Mutating a minibinder against an Acinetobacter DUF7674 protein

The target, a DUF7674 domain-containing protein from the Acinetobacter calcoaceticus/baumannii complex: MTNTEEFFERVLREIPELRNFYQDELNYWAPEKPPLTLFMSNFARELLTLNIDNELLIKILNLIELAISSSNDNLSNAVATGFLETLYFNFPKESKESFHSILGEKARDHIDRLASFYG

The starting 91-residue minibinder: NSYKELVEKLIAELEKFLELIKSDPKLSEKFKENIQKINLSDFVGKKKYTDKKYEDILDKALDYRFRLIFILKKYGGYSSDEFSINFVPAV

Modelled complex:
Amino acid sequence: MTNTEEFFERVLREIPELRNFYQDELNYWAPEKPPLTLFMSNFARELLTLNIDNELLIKILNLIELAISSSNDNLSNAVATGFLETLYFNFPKESKESFHSILGEKARDHIDRLASFYG
Amino acid sequence: NSYKELVEKLIAELEKFLELIKSDPKLSEKFKENIQKINLSDFVGKKKYTDKKYEDILDKALDYRFRLIFILKKYGGYSSDEFSINFVPAV
Repeated sequence: MTNTEEFFERVLREIPELRNFYQDELNYWAPEKPPLTLFMSNFARELLTLNIDNELLIKILNLIELAISSSNDNLSNAVATGFLETLYFNFPKESKESFHSILGEKARDHIDRLASFYG
Repeated sequence: NSYKELVEKLIAELEKFLELIKSDPKLSEKFKENIQKINLSDFVGKKKYTDKKYEDILDKALDYRFRLIFILKKYGGYSSDEFSINFVPAV
């Protein structure tokens, strides 16, 4: 995974229902680009409005792990601080432990570092 | 008194908080990964944003404010009096 556009497109391929939101965000901010971290955060909030099953969630978590593992700091930082954090901290309380258990290694490390930080 | 002015004031405050954390070796070593991932330049527009767009930016930037204040208070020994800045719109 090489850039933020690829991350968005791969998530949209798995969850086509997000396409209208994605396009609406681009239109709202035009002619500028949305601030990247804000865009990632809002994208995660919109994902959470959908009823996705664990199989699909695991696919999204694999994309997160690929992005966080990238040497492209713009991509890895935006996915970690924007998408992953928003997804985790707003995940339904009754399912948060299960969600934590299926995080990839780097994603879990990021979340655990934050939890210890507030802890 | 606009959301633009509030965002500009908030970003300046956040830069100050980051500087305080970075200048204290105990804080900077402990929180290096947390603070290096914060990109405040992402919020400073090169173009004219509408006031609603600045409101959206303000909401996200306030999340960073709470995080940095938490670091400074809990681990930096700063008192609550040092963070009394009003970000409520004057409108």

The site runs from target Tyr28 and Trp29, through a loop containing Pro35, past Asn77 and Glu85, to Phe117 and Tyr118. The binder meets it with helices 2 and 3 and the loop between them. All structures and binding effects here come from computer modelling, not measurement. Each trial mutates the parent, the best design so far.

1. What does K53Y, in helix 3, do? Result: the predicted effect is strongly negative. Binder Lys53 lies against target Tyr28 and Trp29 and hydrogen-bonds to their backbone. The mutant cannot be placed reliably, perhaps because a rigid ring cannot follow lysine's path to that backbone.

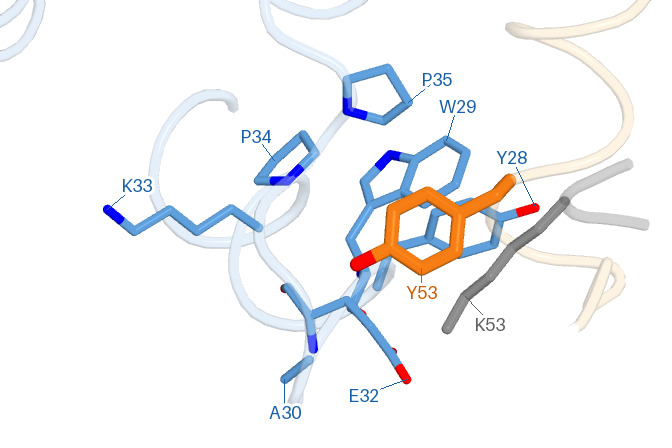
K53Y on the parent's pose near target Tyr28 and Trp29, with the old side chain gray, the new one orange and target residues blue. The close-ups each come from a single predicted structure, whose polar contacts are dashed; only those that persist from model to model count as bonds in the text.

2. How do the loop mutations K37S and D42P fare? Result: the pair scores below the parent. Binder Lys37 touches target Asn77, Thr81 and His110, while binder Asp42 hydrogen-bonds to the backbone of target Leu36 and Thr37. The new pose is uncertain; serine may be too short, and proline cannot replace aspartate's side-chain bonding.

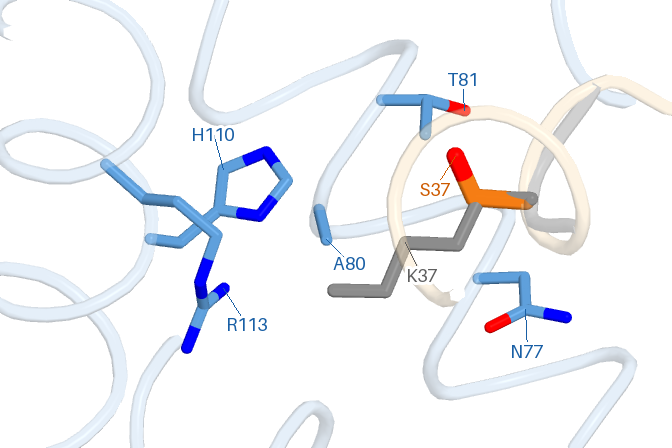
K37S on the parent's pose near target Asn77, Thr81 and His110.

3. What about D42N with F70D, in helix 3? Result: the predicted effect is negative, with no dependable pose. Asparagine removes the charge from binder Asp42's backbone bonds, while aspartate puts a charge where binder Phe70 rests on target Phe117 and Tyr118. Either could be responsible.

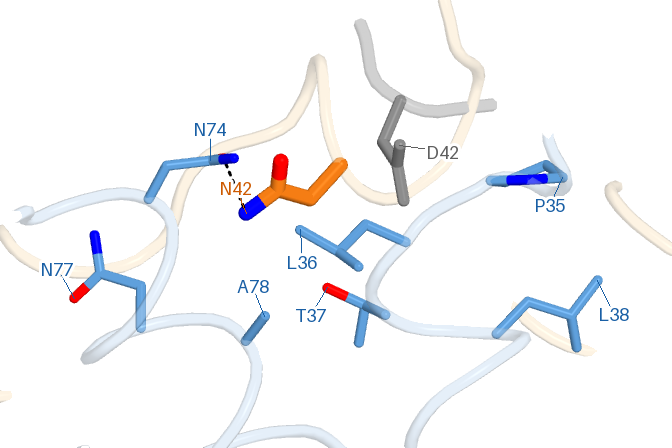
D42N near target Pro35, Leu36 and Thr37.

4. How does K53R compare? Result: it scores below the parent, and its placement is unclear. Arginine keeps lysine's charge, so charge alone seems insufficient; its broader tip may fit poorly beside target Tyr28 and Trp29.

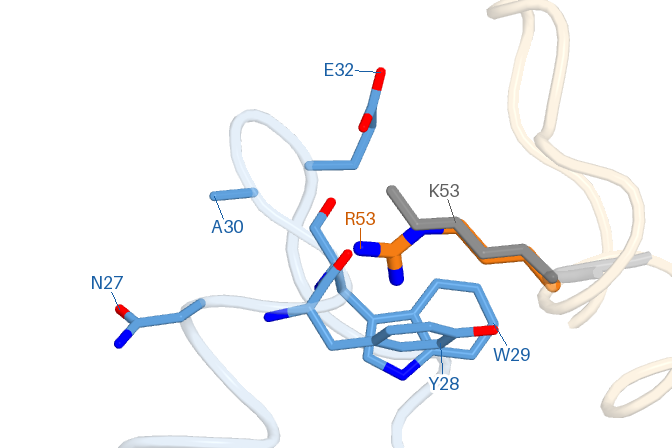
K53R on the parent's pose near target Tyr28 and Trp29.

5. What if K53Y comes with Y64T, also in helix 3? Result: the predicted effect is strongly negative. Binder Tyr64 only grazes target Thr37 and Thr81, and shrinking it does not restore a reliable pose. K53Y alone does similar damage, so it could account for the outcome.

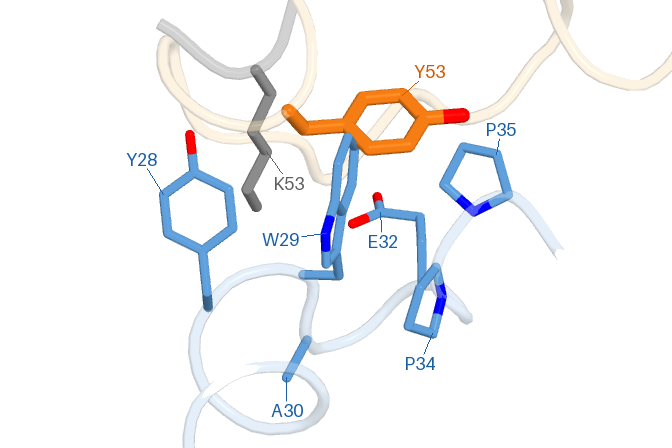
K53Y on the parent's pose near target Tyr28, Trp29 and Pro35.

6. Where do K48E, in the loop, and D56N, in helix 3, lead? Result: this variant scores far below the parent, without a settled pose. Binder Lys48 brushes target Glu32, which a glutamate could repel. Binder Asp56 hydrogen-bonds to target Tyr28, and neutral asparagine may do so less well.

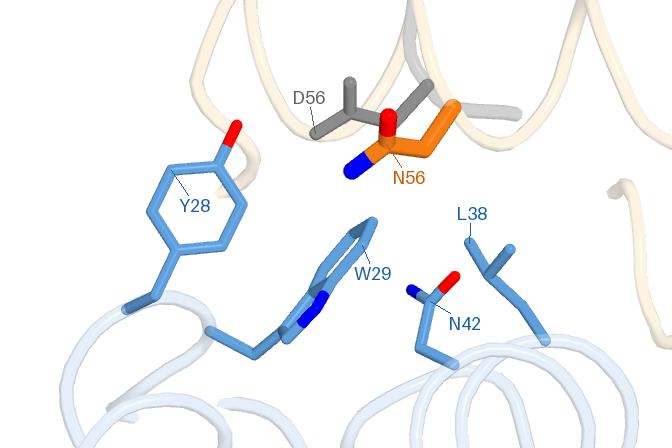
D56N on the parent's pose near target Tyr28 and Trp29.

7. What follows from Y49R, in the loop, plus I57V, in helix 3? Result: a large negative predicted effect. Binder Tyr49 and Ile57 both lean on target Trp29, also reaching Glu32 and Pro35 respectively. The mutant's placement is unreliable, possibly because losing a ring and a methyl group loosens this hydrophobic cluster.

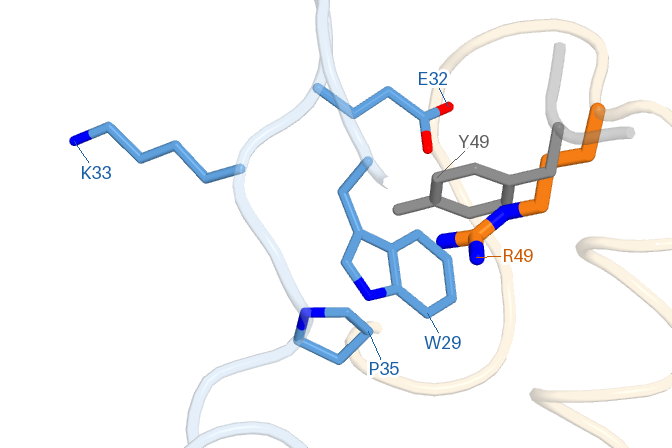
Y49R near target Trp29, Glu32 and Pro35.

8. Does Y75F, in helix 3, change anything? Result: it scores about level with the parent, which stays. Binder Tyr75 hydrogen-bonds to the backbone of target Phe117, whereas phenylalanine, lacking the hydroxyl, makes no lasting contact. Binder Arg67 also loses its hydrogen bond to target Tyr118. Both bonds appear dispensable.

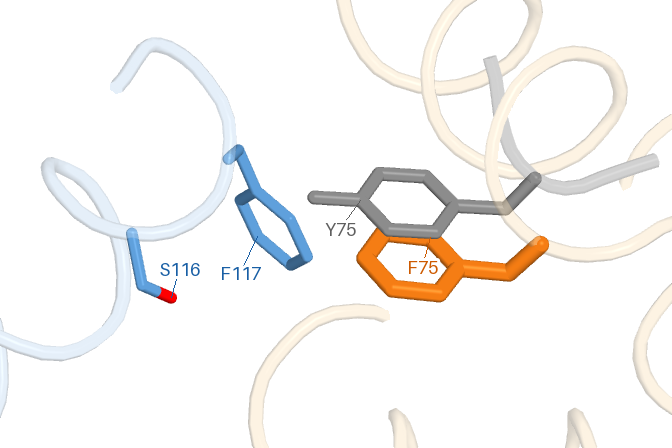
Y75F near target Ser116 and Phe117.

9. How do I35G, in helix 2, and R67K, in helix 3, perform? Result: the predicted effect is strongly negative, and the pose is uncertain. Binder Arg67 forms a salt bridge with target Glu85 and touches Phe117, an arrangement lysine may not reproduce. Binder Ile35 has no persistent target contact, but glycine could destabilize its helix.

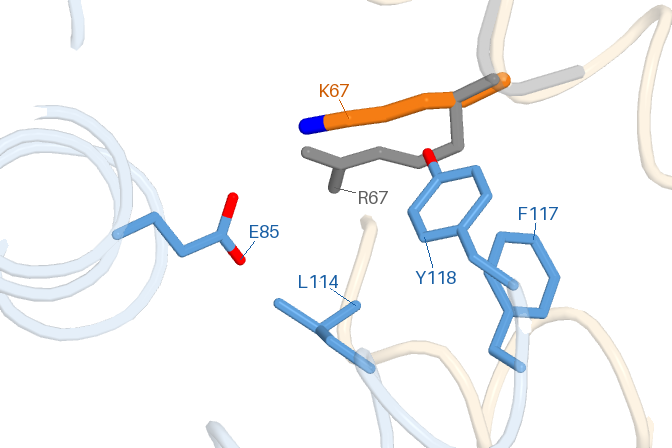
R67K on the parent's pose near target Glu85, Phe117 and Tyr118.

10. What of the loop pair K37E and K48Y? Result: it scores far below the parent, with no trustworthy pose. Binder Lys37 sits near positively charged target Arg113, so glutamate looks attractive, but it may lack the reach for lysine's other contacts. Tyrosine meanwhile adds bulk near target Glu32, so the cause stays open.

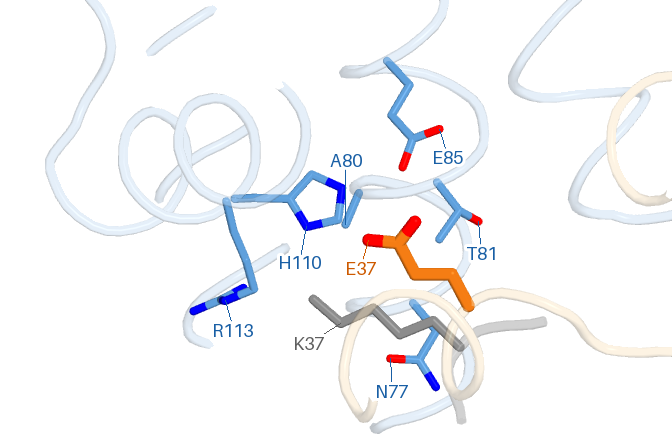
K37E on the parent's pose near target Asn77, His110 and Arg113.

11. And K37R with K52R, in helix 3? Result: the predicted effect is strongly positive, and this becomes the parent. Binder Arg37 trades lysine's hydrogen bond to target His110 for one to Asn77, adds contact with Ala80, and no longer sits close to the like charge of Arg113. Binder Asn34 and Tyr49 gain contacts too. Position 52 only skims target Tyr28 before and after, so Arg37 is the likelier contributor, though neither is tested alone.

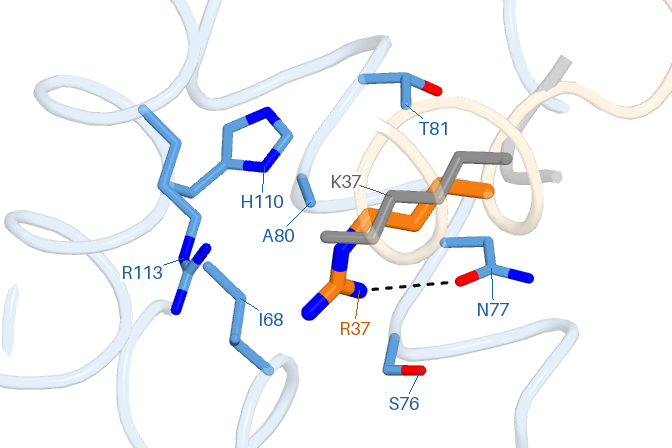
K37R near target Asn77, Ala80, His110 and Arg113.

12. What happens with F31T, in helix 2, and K53Q? Result: the pair scores above the parent and is carried forward. Binder Gln53 still lies against target Tyr28 and Trp29 and bonds to Tyr28's backbone, suggesting that a slim polar side chain suffices without charge. Binder Thr31 gives up phenylalanine's steady contact with target Phe117, while binder Arg37 gains a hydrogen bond to target Ser76. The credit cannot be divided.

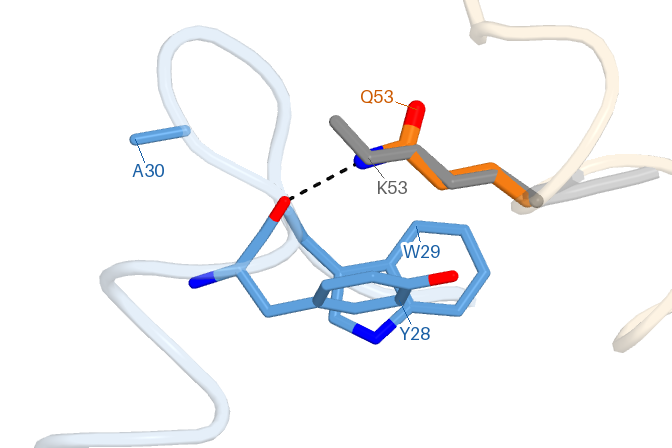
K53Q near target Tyr28 and Trp29.

13. How does the design respond to I38S, in the loop, with Q53L? Result: the predicted effect is strongly negative, leaving the pose unresolved. Leucine's side chain cannot make glutamine's hydrogen bond to target Tyr28. Binder Ile38 has only marginal contact with target Thr81, but serine might weaken the loop's own packing.

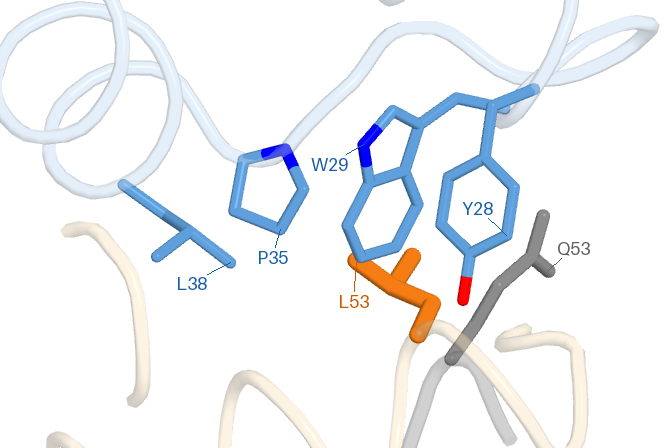
Q53L on the parent's pose near target Tyr28 and Trp29.

14. What do R37K and R67V do together? Result: they score far below the parent. Binder Lys37 still touches target Asn77 but lacks arginine's hydrogen bonds to Ser76 and Asn77. Binder Val67 loses the salt bridge to target Glu85 and merely grazes Tyr118. Both losses plausibly contribute.

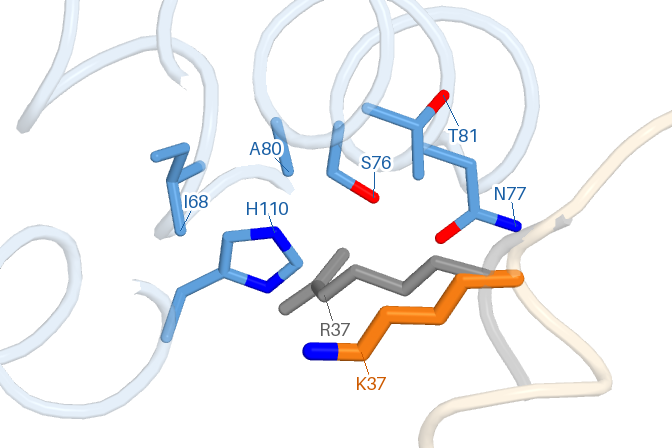
R37K near target Ser76, Asn77 and Ala80.

15. What about K60F, in helix 3? Result: the predicted effect is positive, making this the new parent. Binder Lys60 touches only target Leu38, whereas phenylalanine covers Thr37, Leu38 and Ser41. This lone mutation suggests that a broad nonpolar ring suits the patch better than a flexible charged chain.

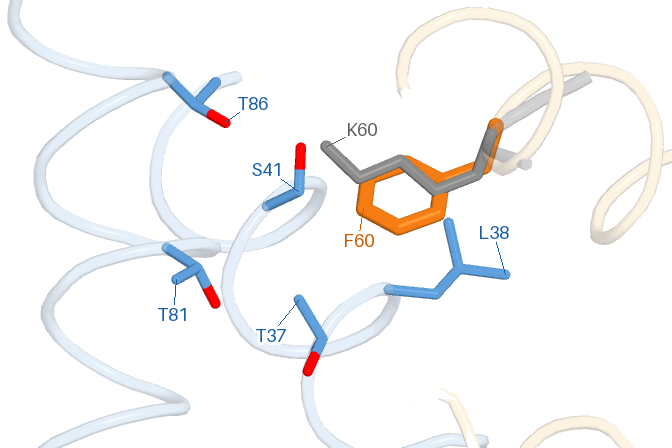
K60F near target Thr37, Leu38 and Ser41.

16. How do K30E, in helix 2, and Y75E fare? Result: the variant scores below the parent. Binder Glu30 reaches target Arg113, a contact lysine lacks. However, binder Tyr75 and Thr31 both rest on target Phe117 in this parent; Glu75 hardly reaches it, and Thr31 lets go. Uncovering that ring may outweigh the gain.

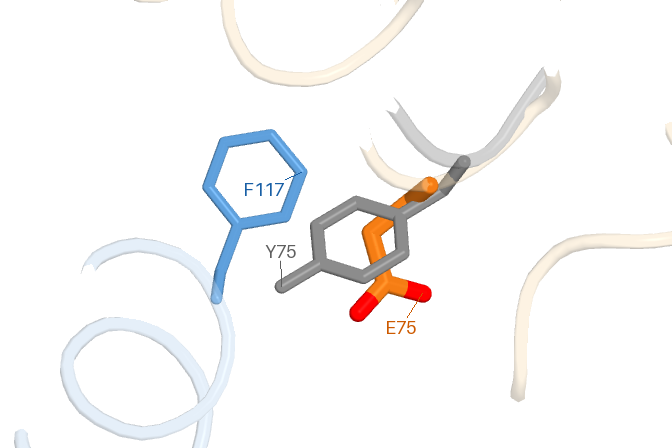
Y75E near target Phe117, with the parent laid onto the new pose.

The best design comes from trial 15 and carries F31T, K37R, K52R, K53Q and K60F. It scores far above the start, with a confidently predicted interface: NSYKELVEKLIAELEKFLELIKSDPKLSEKTKENIQRINLSDFVGKKKYTDRQYEDILDFALDYRFRLIFILKKYGGYSSDEFSINFVPAV

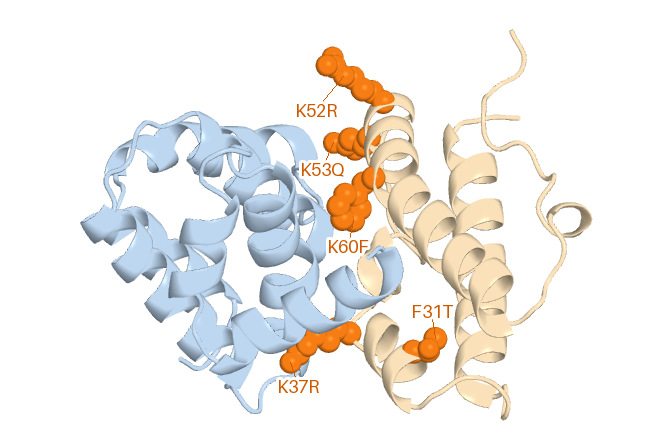
The final complex, target pale blue and binder pale orange, with side chains that differ from the start as orange spheres.

What does this target want? Around its Tyr28, Trp29 and Pro35, the predictions favor a slim hydrogen-bond donor such as glutamine at binder position 53, alongside the retained Tyr49, Asp56 and Ile57. Binder Asp42 holds the backbone of target Leu36, and an aromatic ring at binder position 60 suits the patch around target Leu38. They favor arginine at binder position 37, bonding to target Ser76 and Asn77, and at 67, pairing with target Glu85. The binder's rings at 70 and 75 cover target Phe117, though the hydroxyl at 75 seems optional.

The predictions disfavor tyrosine or arginine at binder position 53. With less certainty, because these mutations come in pairs, they also disfavor leucine there, shorter side chains at 37 or 67, replacing Asp42, and acidic residues at 70 or 75.